The target is the PadR N-terminal domain-containing transcription regulator from a Planctomycetota bacterium: MNLQPLVLALLEGGPLYGYLIAQRARKKAGLKWEEGTLYPLLHKMERGGLVRSEWREAPGERRRKYYALTRSGHAALAGARTDWREQVKAVSRILLGGRHADAR

The starting design is a 66-residue minibinder: MDPHVRKQMLILLRWRDKDGLPPEYIEEYLLDVVDATEDPGQRAGLERYYALFREDPEAVRRAVNA

Co-folded model of the target and the binder:
């Protein structure tokens, strides 16, 4: 399963650090992401220009690396949502017998 | 070793054993985990074993296997 679109969606509301990204995936959808998968994915996404990161330090707190969507990241998220909607439509025609699929 | 601390050290060791994971992932991850850990004894253990991991990761490997 490609986790990249989900990470993009979780970052849409603003910058997050890696642990919080994983926590929100679990809370919103029950997804348990392995640390060995998420952190390398974030790095790959940054190399690809979809996110950028910044170390931030609040008073009295340890520094954390926050990730935020770039302009390319927002575009990729929009494309991923479109692709997902088409996939659901196509799968539903076969799996659900057209119950919610457009007969057209 | 505390089970929570042991789990985290095993993750760090696994990442180190796999070629290609940059050291910054290890620091980034551990900082996140320490802040997410509420128990003071577990936090102290994480900090202690992370410091050991940076200096002598094989000592950490021996400790998790003891």
């Amino acid at each position: 399963m490609n986790l990249q679109p989900l990470v993009l969606a979780l970052l849409e509301g603003g910058p997050l650090y890696g642990y919080l990204i994983a926590q929100r995936a679990r809370k919103k959808a029950g997804l348990k992401w392995e640390e060995g998968t998420l952190y390398p994915l974030l790095h790959k996404m940054e190399r690809g220009g979809l996110v950028r990161s910044e170390w931030r330090e609040a008073p009295g707190e340890r520094r954390r690396k926050y990730y935020a969507l770039t302009r390319s990241g927002h575009a990729a998220l929009a494309g991923a949502r479109t692709d997902w909607r088409e996939q659901v439509k196509a799968v539903s025609r076969i799996l659900l017998g057209g119950r919610h699929a457009d007969a057209r | 070793m505390d089970p929570h601390v042991r789990k985290q050290m095993l993750i760090l060791l696994r990442w180190r054993d796999k070629d290609g994971l940059p050291p910054e992932y290890i620091e980034e991850y551990l900082l996140d985990v320490v802040d997410a850990t509420e128990d003071p004894g577990q936090r102290a253990g994480l900090e202690r074993y992370y410091a050991l991991f940076r200096e002598d990761p094989e000592a950490v490997r021996r400790a998790v296997n003891a």

The target site comprises Tyr19, Tyr39, Pro40 and His43 in helices; Trp55, Arg64, Lys65 and Tyr67 in strands; and Tyr17, Glu35, Gly36, Arg62 and Arg63 in loops. Nothing here has been measured: all structures and binding effects are computed. Each variant carries one binder mutation and is compared with the template, the best design so far.

True or false: phenylalanine in place of Tyr25, in the binder's second helix, strengthens predicted binding.

Prediction: False; binding is essentially unchanged, and the template stays. Tyrosine packs against the target's Pro40 and His43 and hydrogen-bonds to His43. Phenylalanine, lacking the hydroxyl, keeps only the His43 packing, which suggests that the hydrogen bond contributes little.

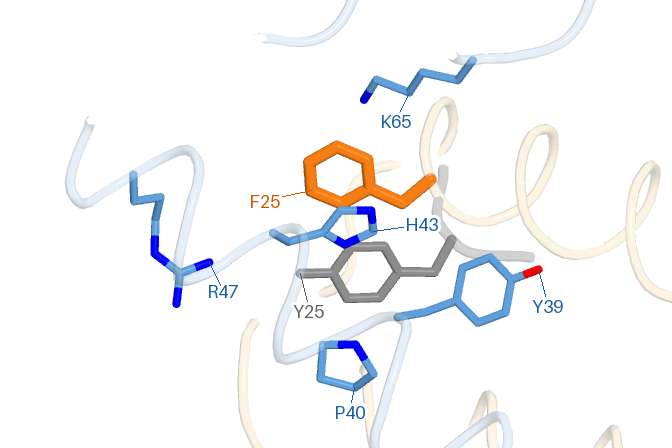
Phenylalanine (orange) replaces binder Tyr25 (gray), with target residues including Pro40 and His43 in blue. In every panel, a dashed line is a polar contact in that particular model; the discussion ignores those that don't recur across predictions.

Does lysine in place of Glu28, also in the second helix, make the modelled binder stickier?

Prediction: No, less sticky. Glutamate lies against the target's Tyr39, Lys65 and Tyr67, hydrogen-bonding to Tyr67. The lysine variant cannot be placed with confidence, but a positive charge is plausibly unwelcome near the target's Arg62, Arg64 and Lys65.

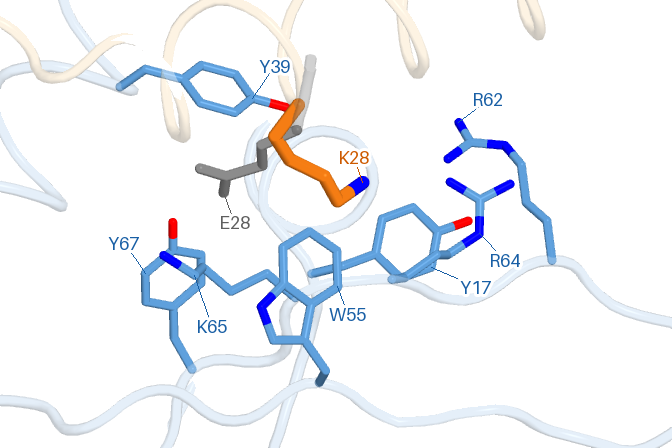
Lysine replaces binder Glu28, shown with target Tyr39, Lys65 and Tyr67.

With aspartate in place of Glu28, is the variant a stronger or weaker predicted binder than the template?

Prediction: Much stronger, and it becomes the template. The shorter acid gives up the target's Tyr39 and Tyr67 to pack on Trp55 and Lys65. It forms a salt bridge and, through its own backbone, a hydrogen bond with Arg62, and it bonds to the backbone of Lys65. Keeping the charge while shortening the reach seems to suit this basic patch. Elsewhere, binder Lys7 pairs with target Glu35.

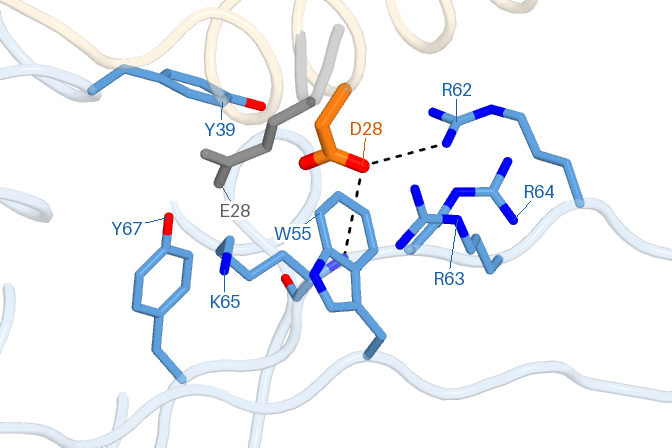
Aspartate replaces binder Glu28, shown with target Trp55, Arg62 and Lys65.

What would you expect isoleucine in place of Leu21, in the loop between the binder's first two helices, to do to binding?

Prediction: Probably weaken it greatly. Leucine rests on the target's Tyr39 and His43; isoleucine trades Tyr39 for Pro40. Binder Trp15 also loses its hydrogen bond to the target's Gly36 backbone. Branching closer to the main chain may alter how the whole region sits.

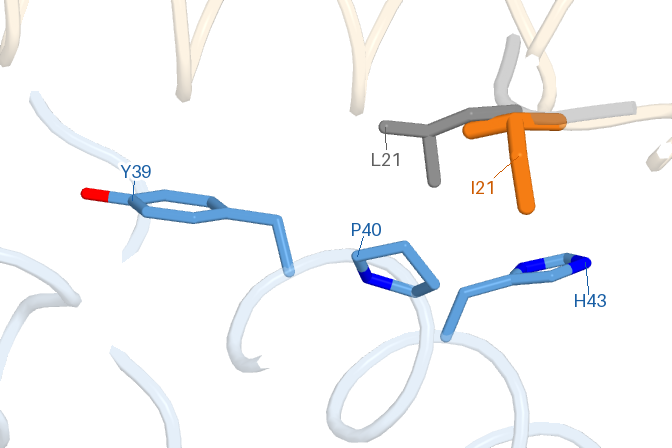
Isoleucine replaces binder Leu21, shown with target Tyr39, Pro40 and His43.

True or false: tryptophan in place of Asp28 strengthens predicted binding.

Prediction: False; binding gets much weaker. No reliable bound arrangement emerges, so the new contacts are unknown. A bulky, neutral indole cannot reproduce aspartate's salt bridge to the target's Arg62 and may crowd the space beside Trp55.

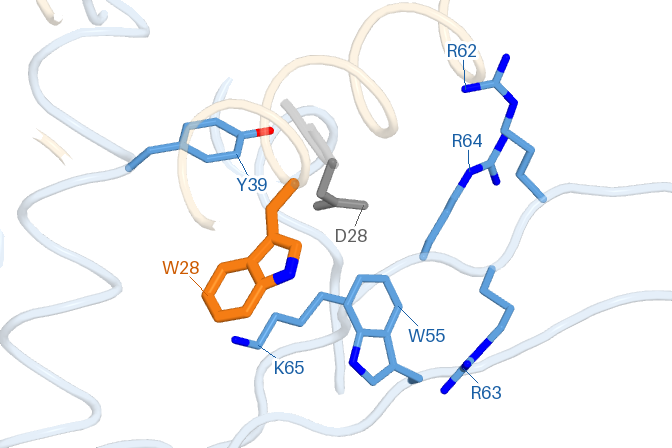
Tryptophan replaces binder Asp28, shown with target Trp55, Arg62 and Lys65.

Does threonine in place of Asp28 make the modelled binder stickier?

Prediction: No, less sticky. Threonine packs on the target's Tyr39, Trp55 and Lys65 but lacks aspartate's bonds to Arg62 and the Lys65 backbone. Binder Asp32 loses its Arg62 salt bridge too. Small size without the charge is apparently not enough.

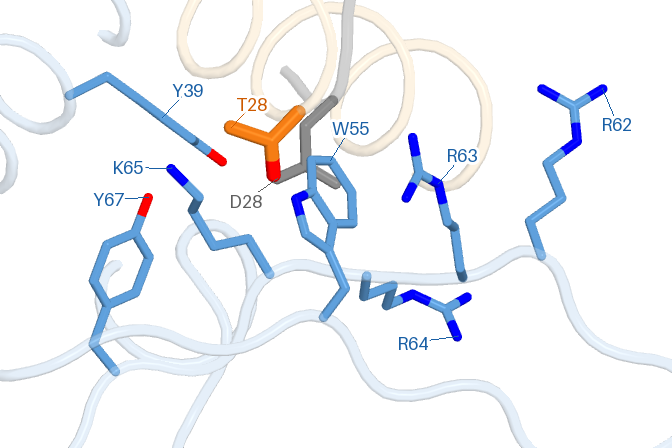
Threonine replaces binder Asp28, shown with target Tyr39, Trp55 and Lys65.

With histidine in place of Asp28, is the variant a stronger or weaker predicted binder than the template?

Prediction: Much weaker. Histidine keeps the hydrogen bond to the target's Lys65 backbone and packs on Tyr39, Trp55 and Lys65, yet neither it nor binder Asp32 pairs with Arg62. That backbone bond seems unable to make up for a larger, mostly neutral side chain.

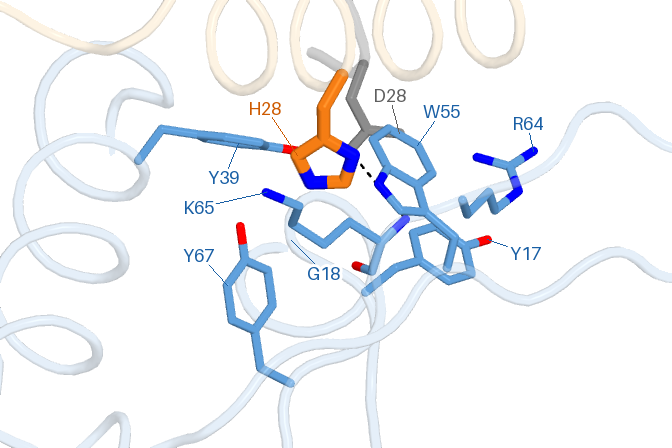
Histidine replaces binder Asp28, shown with target Tyr39, Trp55 and Lys65.

What effect on binding, if any, would you expect from proline in place of Tyr25?

Prediction: Probably a large loss. In this template, tyrosine touches the target's His43, Lys65 and Tyr67 and hydrogen-bonds to Glu46. The proline variant's placement is uncertain. Proline has no backbone amide hydrogen and may distort the second helix.

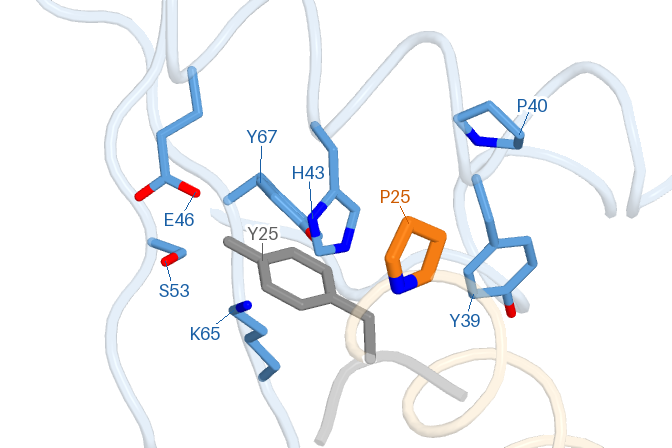
Proline replaces binder Tyr25, shown with target His43, Glu46, Lys65 and Tyr67.

True or false: asparagine in place of Ile11, in the binder's first helix, strengthens predicted binding.

Prediction: False; binding gets much weaker. Isoleucine only grazes the target's Glu35 and Gly36, and asparagine makes no lasting contact. Salt bridges vanish between binder Lys7 and target Glu35, and between binder Asp28 and Asp32 and target Arg62. Isoleucine may help hold the binder's helices in position.

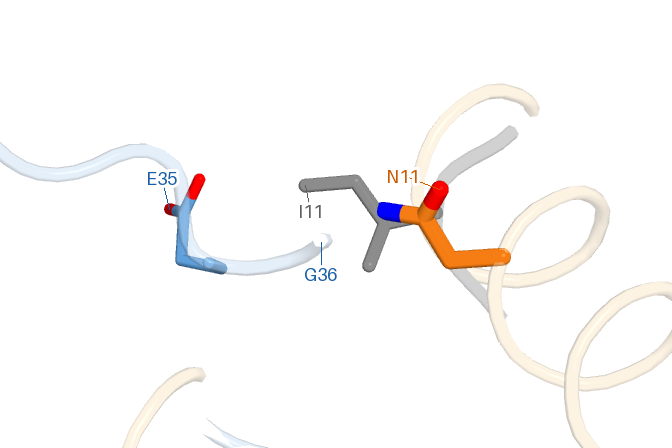
Asparagine replaces binder Ile11, shown with target Glu35 and Gly36.

Does leucine in place of Asp19, at the end of the first helix, make the modelled binder stickier?

Prediction: No, less sticky. Both side chains pack on the target's Pro40, so the greasier one finds no new partner. Binder Leu21 slips off target Tyr39 and binder Asp28 off Trp55, though other contacts form; these shifts do not clearly explain the loss.

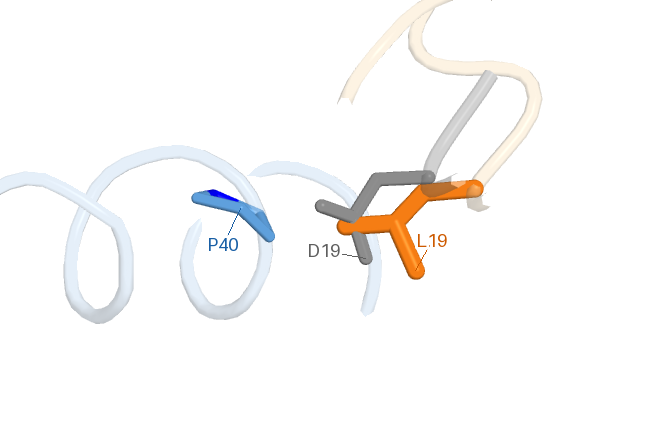
Leucine replaces binder Asp19, shown with target Pro40.

With serine in place of Pro22, in the connecting loop, is the variant a stronger or weaker predicted binder than the template?

Prediction: Much weaker. Proline leans on the target's His43, whereas the serine variant has no trustworthy docked position. Proline's rigid ring may be needed to shape the turn into the second helix.

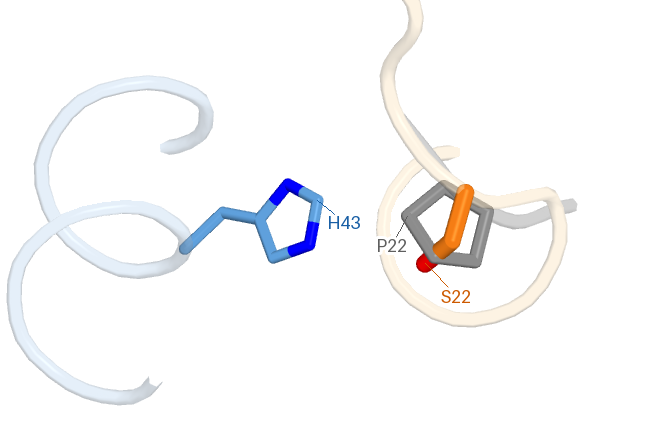
Serine replaces binder Pro22, shown with target His43.

What would you expect aspartate in place of Tyr25 to do to binding?

Prediction: Probably strengthen it, and this variant is the new template. Tyrosine's contacts with the target's His43, Glu46 and Tyr67 go, while its packing on Lys65 is now joined by a salt bridge. Matching that lysine's charge appears to be worth more than an aromatic ring, even though the binder's Lys7 and Asp28 lose their salt bridges.

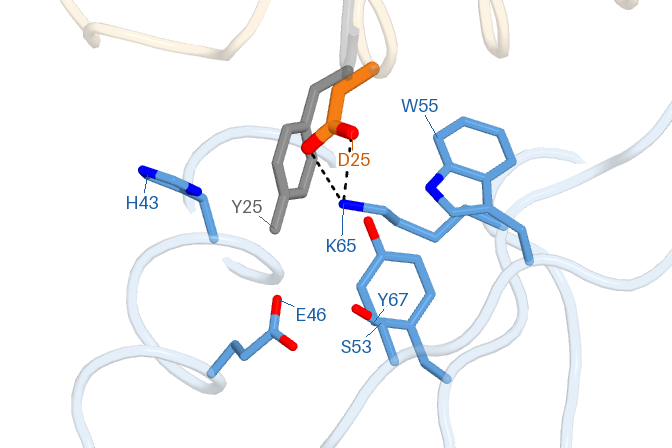
Aspartate replaces binder Tyr25, shown with target His43, Lys65 and Tyr67.

True or false: on this new template, asparagine in place of Ile11 strengthens predicted binding.

Prediction: False; binding again gets much weaker. Isoleucine now packs on the target's Gly36, while asparagine merely brushes Glu35 and Gly36. So small a contact change hardly explains the drop; asparagine's polarity and poor helix-forming tendency may matter more.

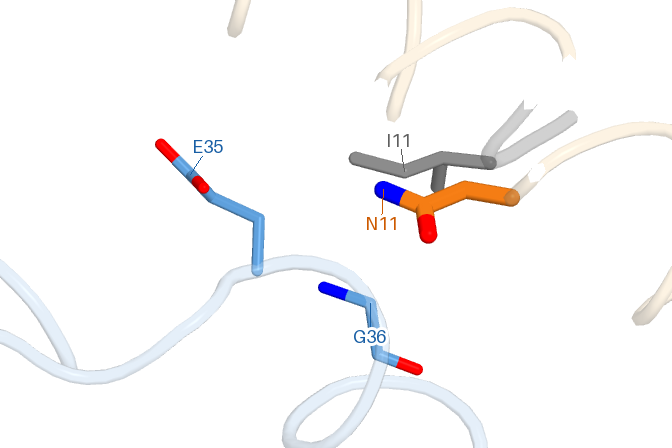
Asparagine replaces binder Ile11, shown with target Glu35 and Gly36.

Does phenylalanine in place of Trp15, in the first helix, make the modelled binder stickier?

Prediction: Yes, stickier, and it takes over as template. Phenylalanine keeps tryptophan's packing on the target's Gly36, Tyr39 and Pro40 but loses the hydrogen bond to the Gly36 backbone. Binder Lys7 and Asp28 regain their salt bridges to target Glu35 and Arg62, and binder Ile11 reaches Glu35. The smaller ring may let the helix settle more closely.

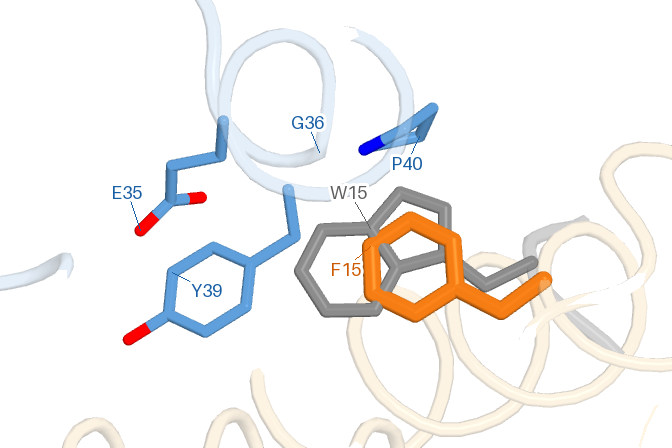
Phenylalanine replaces binder Trp15, shown with target Gly36, Tyr39 and Pro40.

With phenylalanine in place of Asp28, is the variant a stronger or weaker predicted binder than the template?

Prediction: Much weaker. The ring packs on the target's Trp55 and Arg63 but forfeits the Arg62 salt bridge and the Lys65 backbone bond. The binder's Lys7, Gln8 and Ile11 also let go of target Glu35. Aromatic packing again looks like a poor substitute for a compact acid.

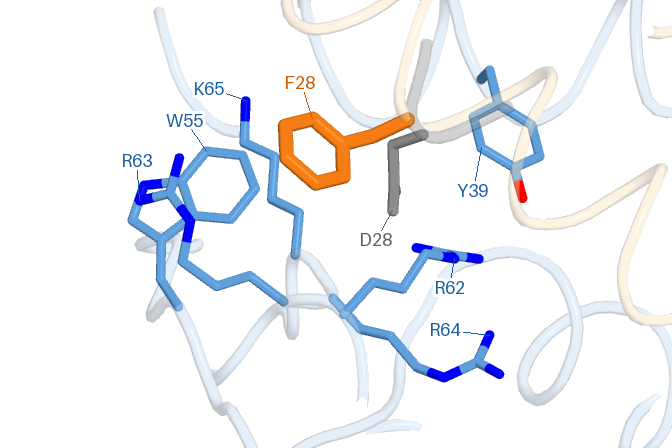
Phenylalanine replaces binder Asp28, shown with target Trp55, Arg62 and Arg63.

What effect on binding, if any, would you expect from isoleucine in place of Asp32, in the second helix?

Prediction: Probably a large loss. Aspartate packs on the target's Tyr19, hydrogen-bonds to Tyr39 and forms salt bridges with Arg62 and Arg64. Isoleucine keeps only the Tyr19 packing, so the missing polar bonds are the likely cause.

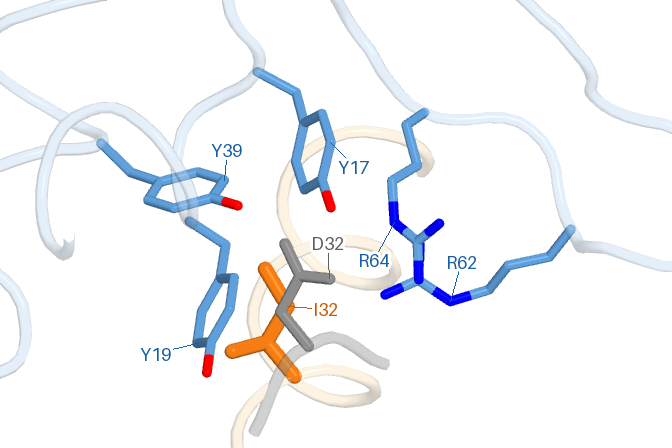
Isoleucine replaces binder Asp32, shown with target Tyr19, Tyr39, Arg62 and Arg64.

The best design carries Phe15, Asp25 and Asp28. It has a confidently modelled interface and is predicted to bind far better than the starting design: MDPHVRKQMLILLRFRDKDGLPPEDIEDYLLDVVDATEDPGQRAGLERYYALFREDPEAVRRAVNA

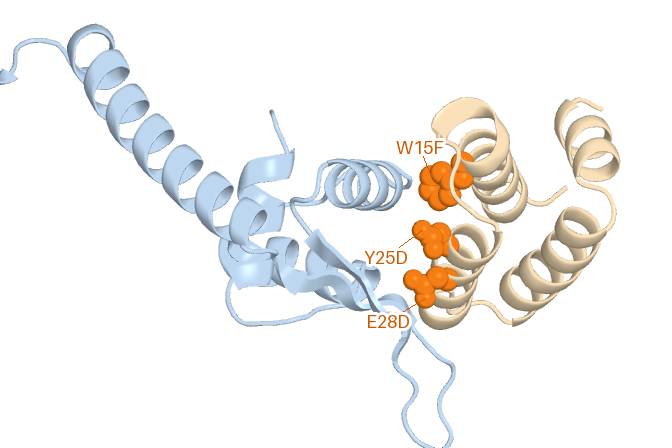
The final complex shows the target in pale blue, the binder in pale orange and the changed side chains as orange spheres.

For this target, the predictions favor a row of short acids along the binder's second helix. Asp25 pairs with target Lys65, Asp28 with Arg62 and the Lys65 backbone, and Asp32 with Arg62, Arg64 and Tyr39. Binder Asp35 also meets both arginines, though it is never varied. At position 28, aspartate outperforms the longer glutamate, and positive, neutral polar and aromatic replacements all fare poorly.

Around the target's Gly36, Tyr39, Pro40 and His43, the predictions favor well-fitted nonpolar side chains: phenylalanine over tryptophan at binder position 15, leucine over isoleucine at 21, and isoleucine over asparagine at 11. The binder's Lys7 and Gln8 add polar contacts to target Glu35. The predictions also favor keeping the binder's Asp19 and Pro22, and avoiding proline at 25 or a hydrophobic replacement for the acids at 28 and 32.